# Nanobody mutations against a bacterial alpha/beta hydrolase family protein

Target sequence: MDRGRVAAAGHSFAGQTAAVLLGLRVADPRTGVAEDLSDPRITAGLLLATAGKGGDHLSPFAAENLPWLREMDFSHVTAPALVVAGDKDALPPTTQGPEWTIEPYALSPGPKSLLTLFDAQHSLGGISRYEAAETTDENPARVALVQQVTLACLRHVLGIDGSAWAAAQAALAGTRHPTGRLESK

Starting nanobody, numbered sequentially along the chain: QVQLVETGGGLVQAGGSLRLSCAASGNISSIFIMGWFRQAPGKQRELVAAIARGGSTEYADSVKGRFTISRDNTKGSVYLQMNSLKPEDTAVYYCAALDELYYYYFEDYWGRGTQVTVSS

Every structure and change in binding here is a model's prediction, not a measurement.

## CDR1 and CDR3 around the target's Trp68

Trial 1 mutates the nanobody's Glu100 to Phe and Leu101 to Arg, both CDR3 residues with no lasting target contact. The rank hardly changes, so the starting design remains the running best. Phe100 reaches the target's Trp68, while Arg101 finds no partner. The pose moves, and the binder's Phe32 and Tyr104 lose Trp68, so the new contact may merely replace old ones.

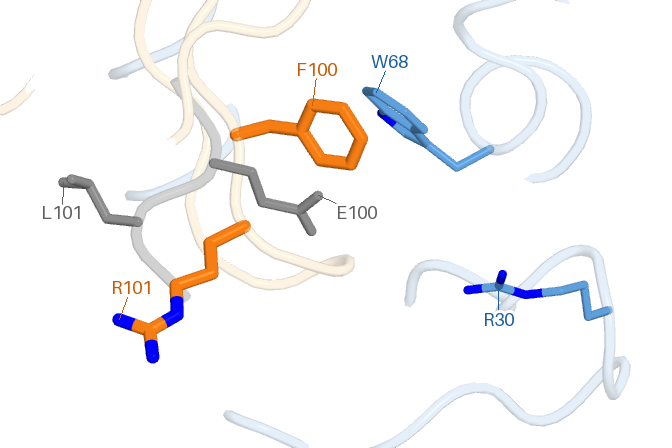
Glu100 to Phe and Leu101 to Arg with target Arg30 and Trp68, showing old side chains in gray, new ones in orange and target residues in blue. The close-ups each come from a single predicted structure, whose polar contacts are dashed; only those that persist from model to model count as bonds in the text.

Trial 2 changes Phe32 to Tyr and Glu58 to Tyr. Phe32 lies against target Leu66 and Trp68, and Glu58 against target Phe61. This variant ranks about level and is set aside. Tyr32 keeps Leu66 and trades Trp68 for a hydrogen bond to the backbone of target Asn65, while Tyr58 stays on Phe61. The exchange seems roughly even.

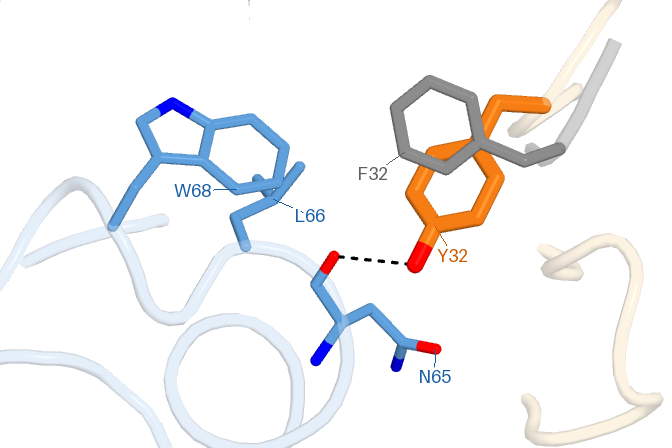
Phe32 to Tyr, with target Asn65, Leu66 and Trp68.

Trial 3 takes Phe32 to Leu, at that same Leu66 and Trp68 patch, and Tyr105 to Leu, where the ring rests on target Thr17 and Leu21. The pair ranks better and becomes the running best. Leu32 only grazes target Asn65 and Leu66, while Leu105 meets Thr17 and Val20. Smaller side chains may let the nanobody settle differently: the pose shifts, and its Leu98 reaches Leu66.

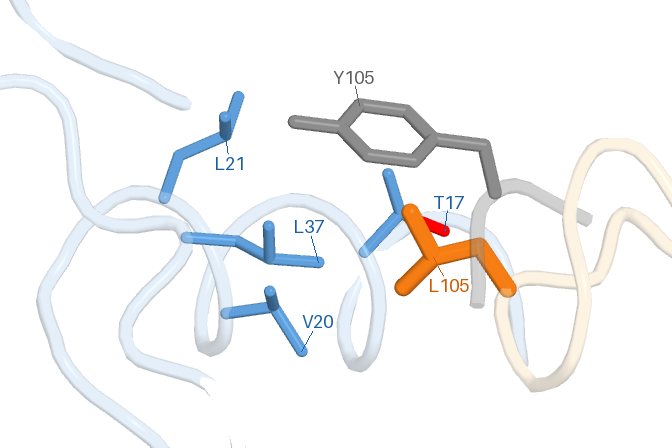
Tyr105 to Leu, with target Thr17, Val20, Leu21 and Leu37.

## The target's Phe61 patch and Val26 to Pro29 loop

Trial 4 mutates Ala50 to Trp in CDR2 and Glu100 to Val. Ala50 touches target Phe61, and Glu100 has no regular partner. Ranking better again, this variant is the new running best. Trp50 spans target Phe61 and Pro92, and Val100 sits on target Trp68. The binder's Tyr103 also gains target Val26, Ala27 and a backbone hydrogen bond with Trp68. Broader nonpolar burial is a plausible cause, though the two mutations cannot be separated.

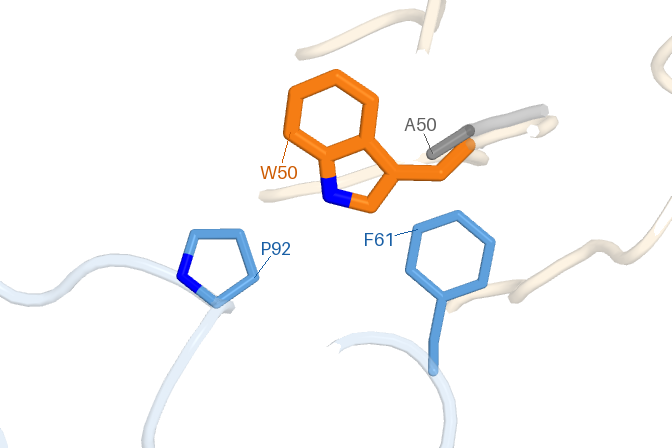
Ala50 to Trp, with target Phe61 and Pro92.

Trial 5 combines Ile33 to Val, Trp50 to Phe, Tyr103 to Trp and Asp108 to Met. On the target, Ile33 contacts Phe61 and Leu66, Trp50 covers Phe61 and Pro92, and Tyr103 lies along Val26 to Pro29 and Trp68. Asp108 hydrogen-bonds to target Ser12 and the Phe13 backbone. The result ranks far worse. Both new rings keep their predecessors' partners, but Val33 falls short of Leu66 and Met108 loses the hydrogen bonds, making those the likelier costs.

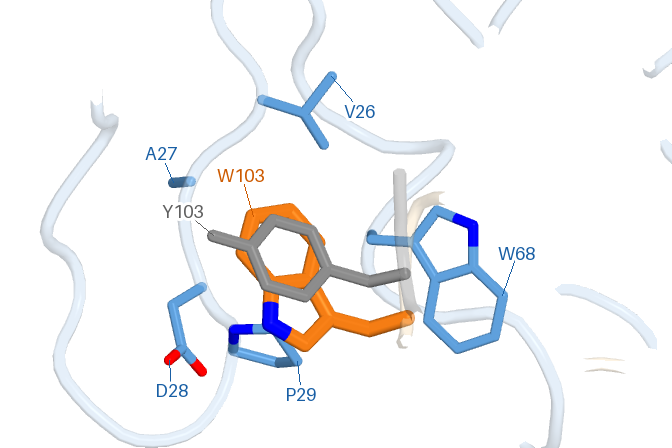
Tyr103 to Trp, with target Val26 to Pro29 and Trp68.

Trial 6 changes Ala52 to Ser, against target Phe61, and Leu98 to Val, which shortens a side chain touching target Phe13 and Leu66. It ranks worse. Ser52 still meets Phe61, but Val98 keeps only Phe13, and the binder's Val100 and Tyr103 shed contacts. A hydroxyl may suit the Phe61 ring less well than a plain methyl does.

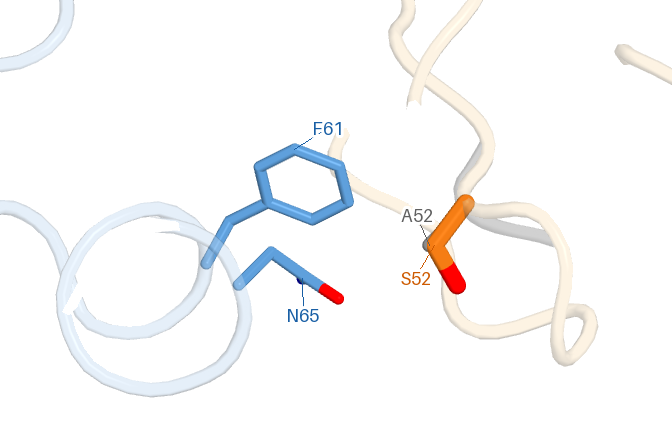
Ala52 to Ser, with target Phe61 and Asn65.

Trial 7 mutates Trp50 to Leu and Tyr103 to Met, replacing the rings on target Phe61 and Pro92 and along the target's Val26 to Pro29 loop. The design ranks worse without them. Leu50 holds only Phe61, and Met103 just brushes target Asp28. Aliphatic side chains apparently cover less of these surfaces.

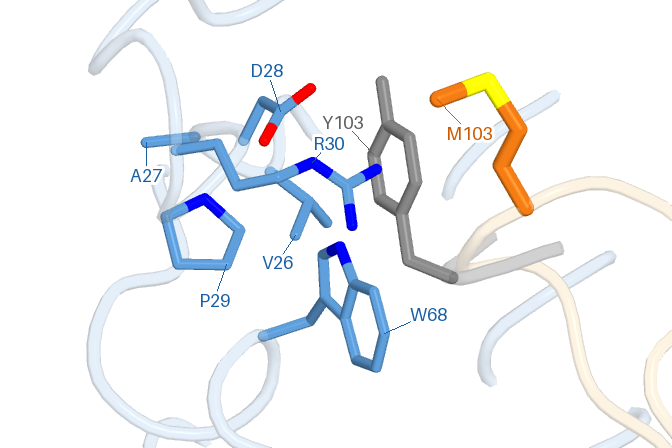
Tyr103 to Met, with target Val26 to Arg30 and Trp68.

In trial 8, the mutations are Leu32 to Trp and Tyr103 to Val. Leu32 lightly touches target Asn65, Leu66 and Trp68, while Tyr103 bridges the target's loop and Trp68. This pair also ranks worse than the running best. Trp32 hydrogen-bonds to the Asn65 backbone, but Val103 retains only Trp68. Losing the loop probably outweighs the new bond.

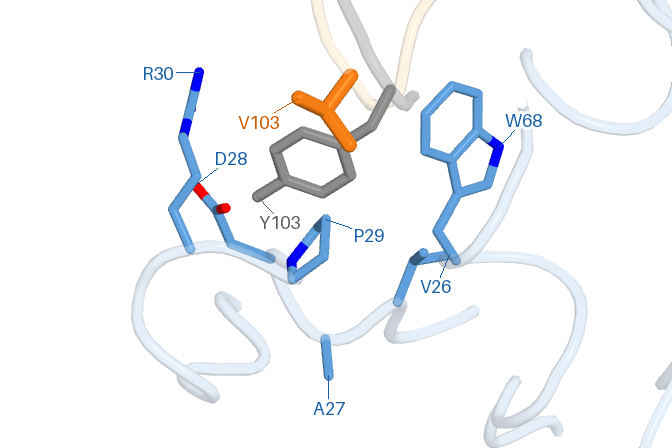
Tyr103 to Val, with target Val26 to Arg30 and Trp68.

## CDR3 at the target's Ser12 and Phe13

Trial 9 joins Tyr103 to Val, at the same loop, with Glu58 to Leu, Phe106 to Leu and Asp108 to Leu. Glu58 contacts target Phe61, Phe106 contacts target Phe13, Gln16 and Trp68, and Asp108 bonds to target Ser12 and Phe13. The combination ranks worse. In a shifted pose, Leu58 adds target Pro93, and Val103 makes backbone hydrogen bonds with Gln16 and Trp68. However, Val103 misses most of the loop, Leu106 loses Gln16, Leu108 loses the hydrogen bonds and some framework contacts disappear. Any of these could contribute.

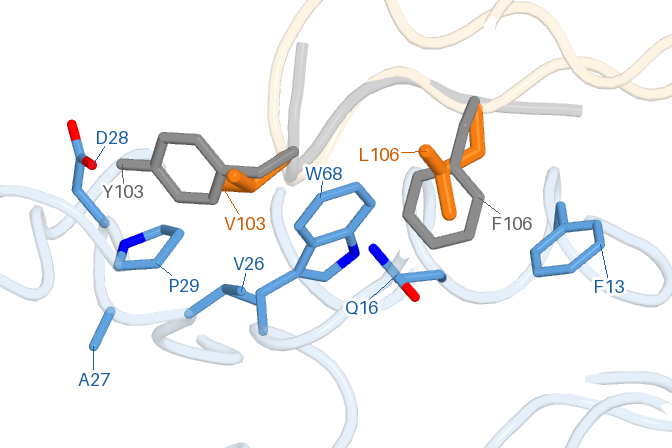
Tyr103 to Val and Phe106 to Leu, with target Phe13, Gln16, Val26 to Pro29 and Trp68.

Trial 10 mutates Leu98 to Val, Leu101 to Arg, Glu107 to Gln and Asp108 to Glu. Leu98 touches target Phe13 and Leu66, Leu101 has no stable partner, Glu107 rests on target Ala14, and Asp108 bonds to target Ser12 and Phe13. Together the mutations rank better and form the new running best. Glu108 preserves the hydrogen bonds, Val98 keeps Phe13, Gln107 skims it and Arg101 stays free. Elsewhere, the binder's Phe37 gains target Leu91 and its Phe106 gains target Leu69, suggesting a slightly closer fit. Val98 also appears in trial 6, so it is no sure benefit by itself.

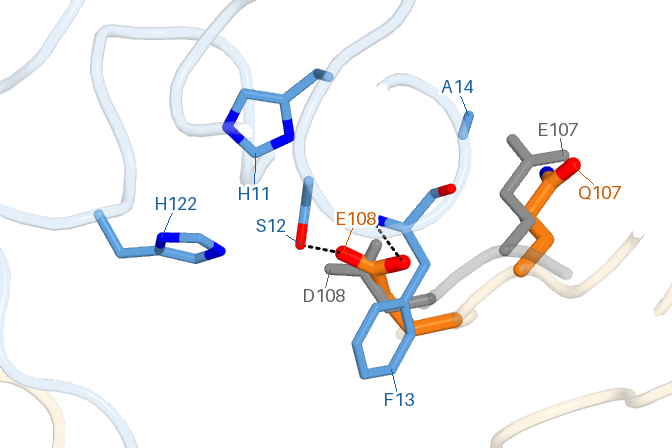
Asp108 to Glu and Glu107 to Gln, with target His11 to Ala14 and His122.

## CDR2 near the target's Asn65, and the CDR3 loop

Trial 11 makes the mutations Trp50 to Asn, Ala52 to Val, Ser56 to Glu and Leu105 to Ser. Trp50 and Ala52 sit on target Phe61, Ser56 hydrogen-bonds to target Asn65, and Leu105 now only grazes target Thr17. The variant ranks far worse. Asn50 and Val52 still touch Phe61, but the pose shifts, Ser105 meets target Phe13 and Gln16, and framework contacts vanish. Glu56 gives up the hydrogen bond and lands near target Glu64, where like charges probably repel.

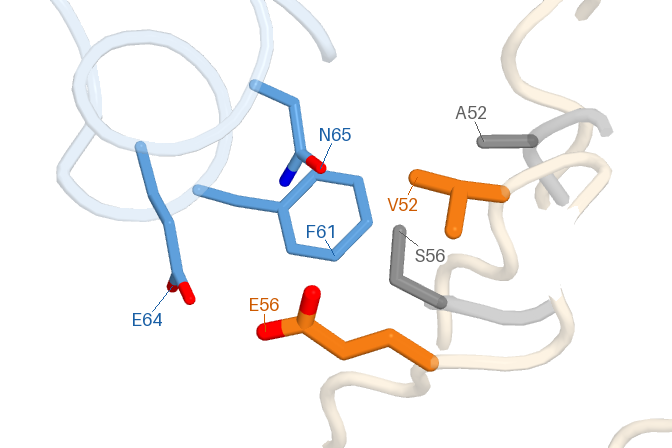
Ser56 to Glu and Ala52 to Val, with target Phe61, Glu64 and Asn65.

Trial 12 pairs Ala52 to Ser, on target Phe61, with Val100 to Pro, on target Trp68. Far worse is how this one ranks. Ser52 keeps its contact, but Pro100 scarcely reaches Trp68. The binder's Tyr103 loses its hydrogen bond with Trp68, and Glu108 its bond to the target's Phe13 backbone. Proline may distort CDR3, though Ser52 could share the blame.

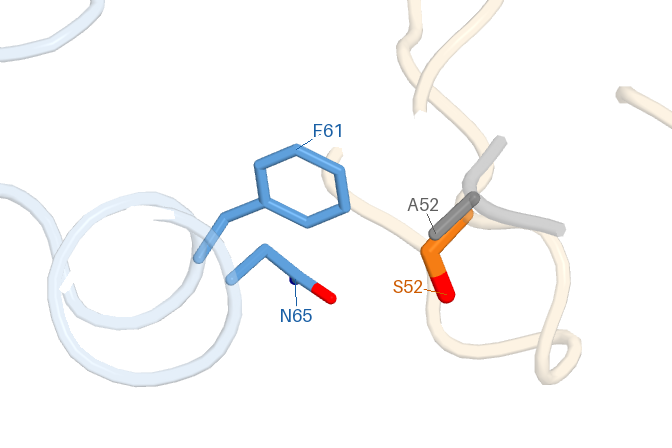
Ala52 to Ser, with target Phe61 and Asn65.

Trial 13 changes Val100 to Asn and Glu108 to Tyr. Val100 leans on target Trp68, and Glu108 hydrogen-bonds to target Ser12 and the Phe13 backbone. The design falls to a far worse rank, and its pose moves. Asn100 still meets Trp68 and Tyr108 meets Phe13, but the carboxylate's hydrogen bonds are gone. As with Met and Leu at 108, packing alone seems a poor substitute.

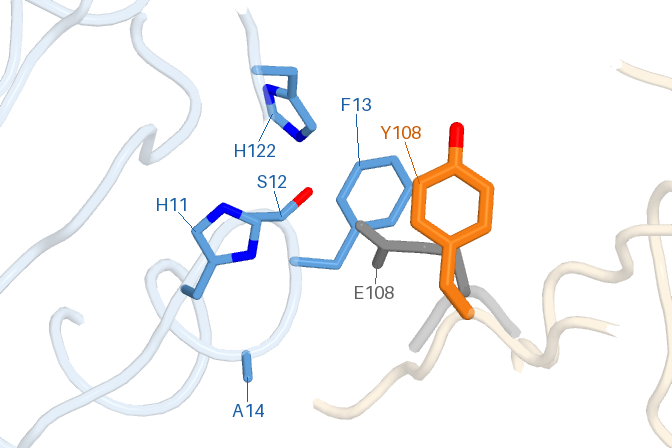
Glu108 to Tyr, with target His11 to Ala14 and His122.

Trial 14 brings Ala52 to Gly, Ser56 to Ala, Tyr103 to Trp and Leu105 to Thr. On the target, the old residues respectively touch Phe61, bond to Asn65, cover the Val26 to Pro29 loop and graze Thr17. This set ranks far worse too. Trp103 keeps the loop and adds a hydrogen bond to the Val26 backbone, and Thr105 settles on Thr17. Gly52 and Ala56 make only faint contact, so a loosened CDR2 without its Asn65 bond is one likely explanation.

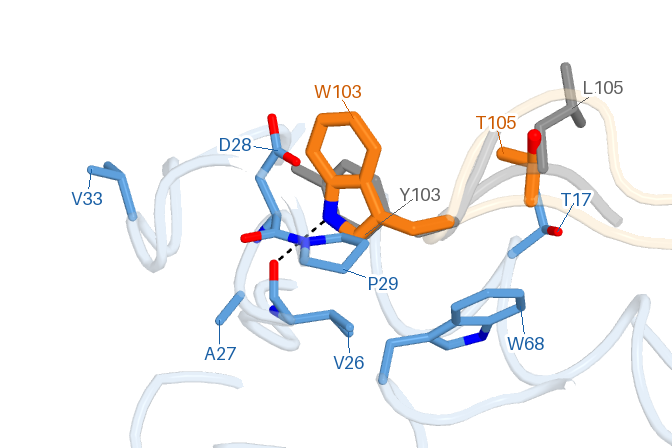
Tyr103 to Trp and Leu105 to Thr, with target Thr17, Val26 to Pro29, Val33 and Trp68.

Trial 15 mutates Ser56 to Tyr and Leu105 to Phe, at the hydrogen bond to target Asn65 and the light contact with target Thr17. It ranks far worse, and the model cannot place the nanobody reliably, so there are no contacts to explain the drop. Tyrosine may be too bulky at 56, but that is a guess.

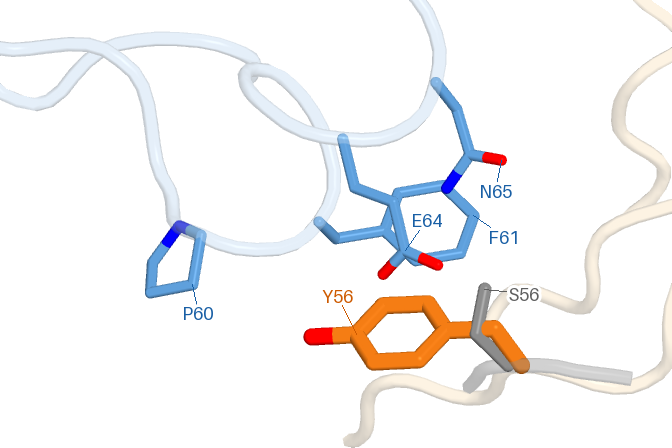
Ser56 to Tyr, laid onto the earlier design's pose, with target Pro60, Phe61, Glu64 and Asn65.

Trial 16 changes Leu105 to Arg and Phe106 to Met. Leu105 skims target Thr17, while Phe106 nestles among target Phe13, Gln16, Trp68 and Leu69. The rank is essentially unchanged, and the running best stands. Arg105 is just as peripheral. Met106 keeps Phe13 and Trp68, reaches target Leu66 and makes a backbone hydrogen bond with Thr17 as the binder's Tyr104 loses its own. A flexible hydrophobic side chain seems able to stand in for the ring.

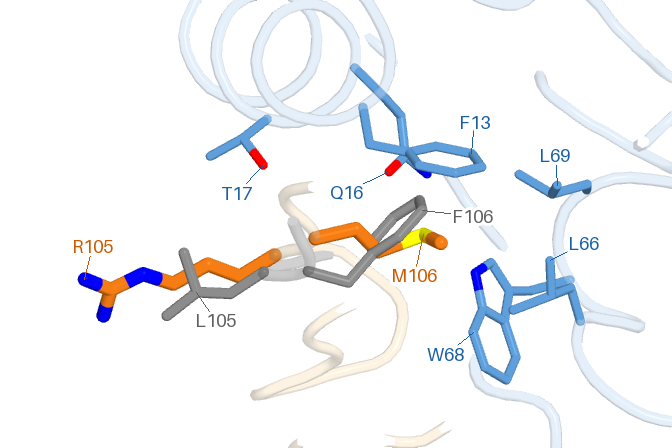
Phe106 to Met and Leu105 to Arg, with target Phe13, Gln16, Thr17, Leu66, Trp68 and Leu69.

## What the target asks of a binder

The best design overall comes from trial 10 and carries the mutations of trials 3, 4 and 10. It ranks far better than the start, with a moderately confident predicted interface.

Final sequence: QVQLVETGGGLVQAGGSLRLSCAASGNISSILIMGWFRQAPGKQRELVAWIARGGSTEYADSVKGRFTISRDNTKGSVYLQMNSLKPEDTAVYYCAAVDVRYYYLFQEYWGRGTQVTVSS

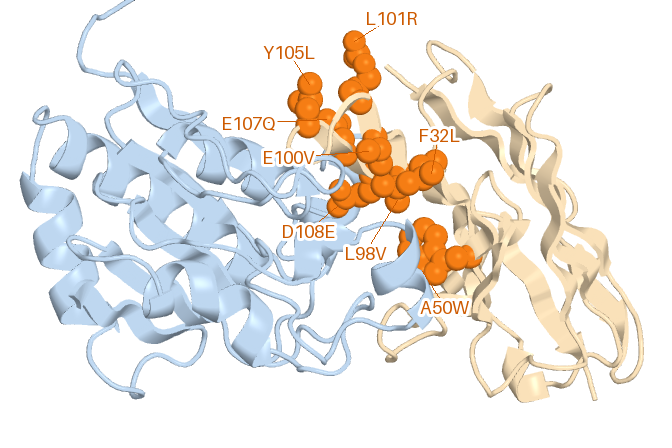
The whole final complex, with the target pale blue, the binder pale orange and side chains that differ from the start as orange spheres.

Every trial combines mutations, so preferences at single positions are inferences. In CDR3, the predictions favor nonpolar cover for the target's Phe13 and Trp68, from Val98, Val100 and Phe or Met at 106. They favor Tyr103 along the target's Val26 to Pro29 loop, where Trp keeps the contacts but appears only in far worse variants. Position 108 is best served by a carboxylate, Asp or Glu, that bonds to target Ser12 and the Phe13 backbone.

Around the target's Phe61, the predictions favor Ile33, a large ring at 50 and Ala52, with Ser56 bonding to target Asn65. Framework residues Phe37, Gln44 and Leu47 add contacts with target Leu91, Gln121 and Pro92, respectively. Binder positions 32, 101 and 105 make little direct contact.

The predictions argue against replacing Ala52 or Ser56, placing an acid near target Glu64, putting Pro or Asn at 100, removing the rings at 50 and 103, and losing the carboxylate at 108.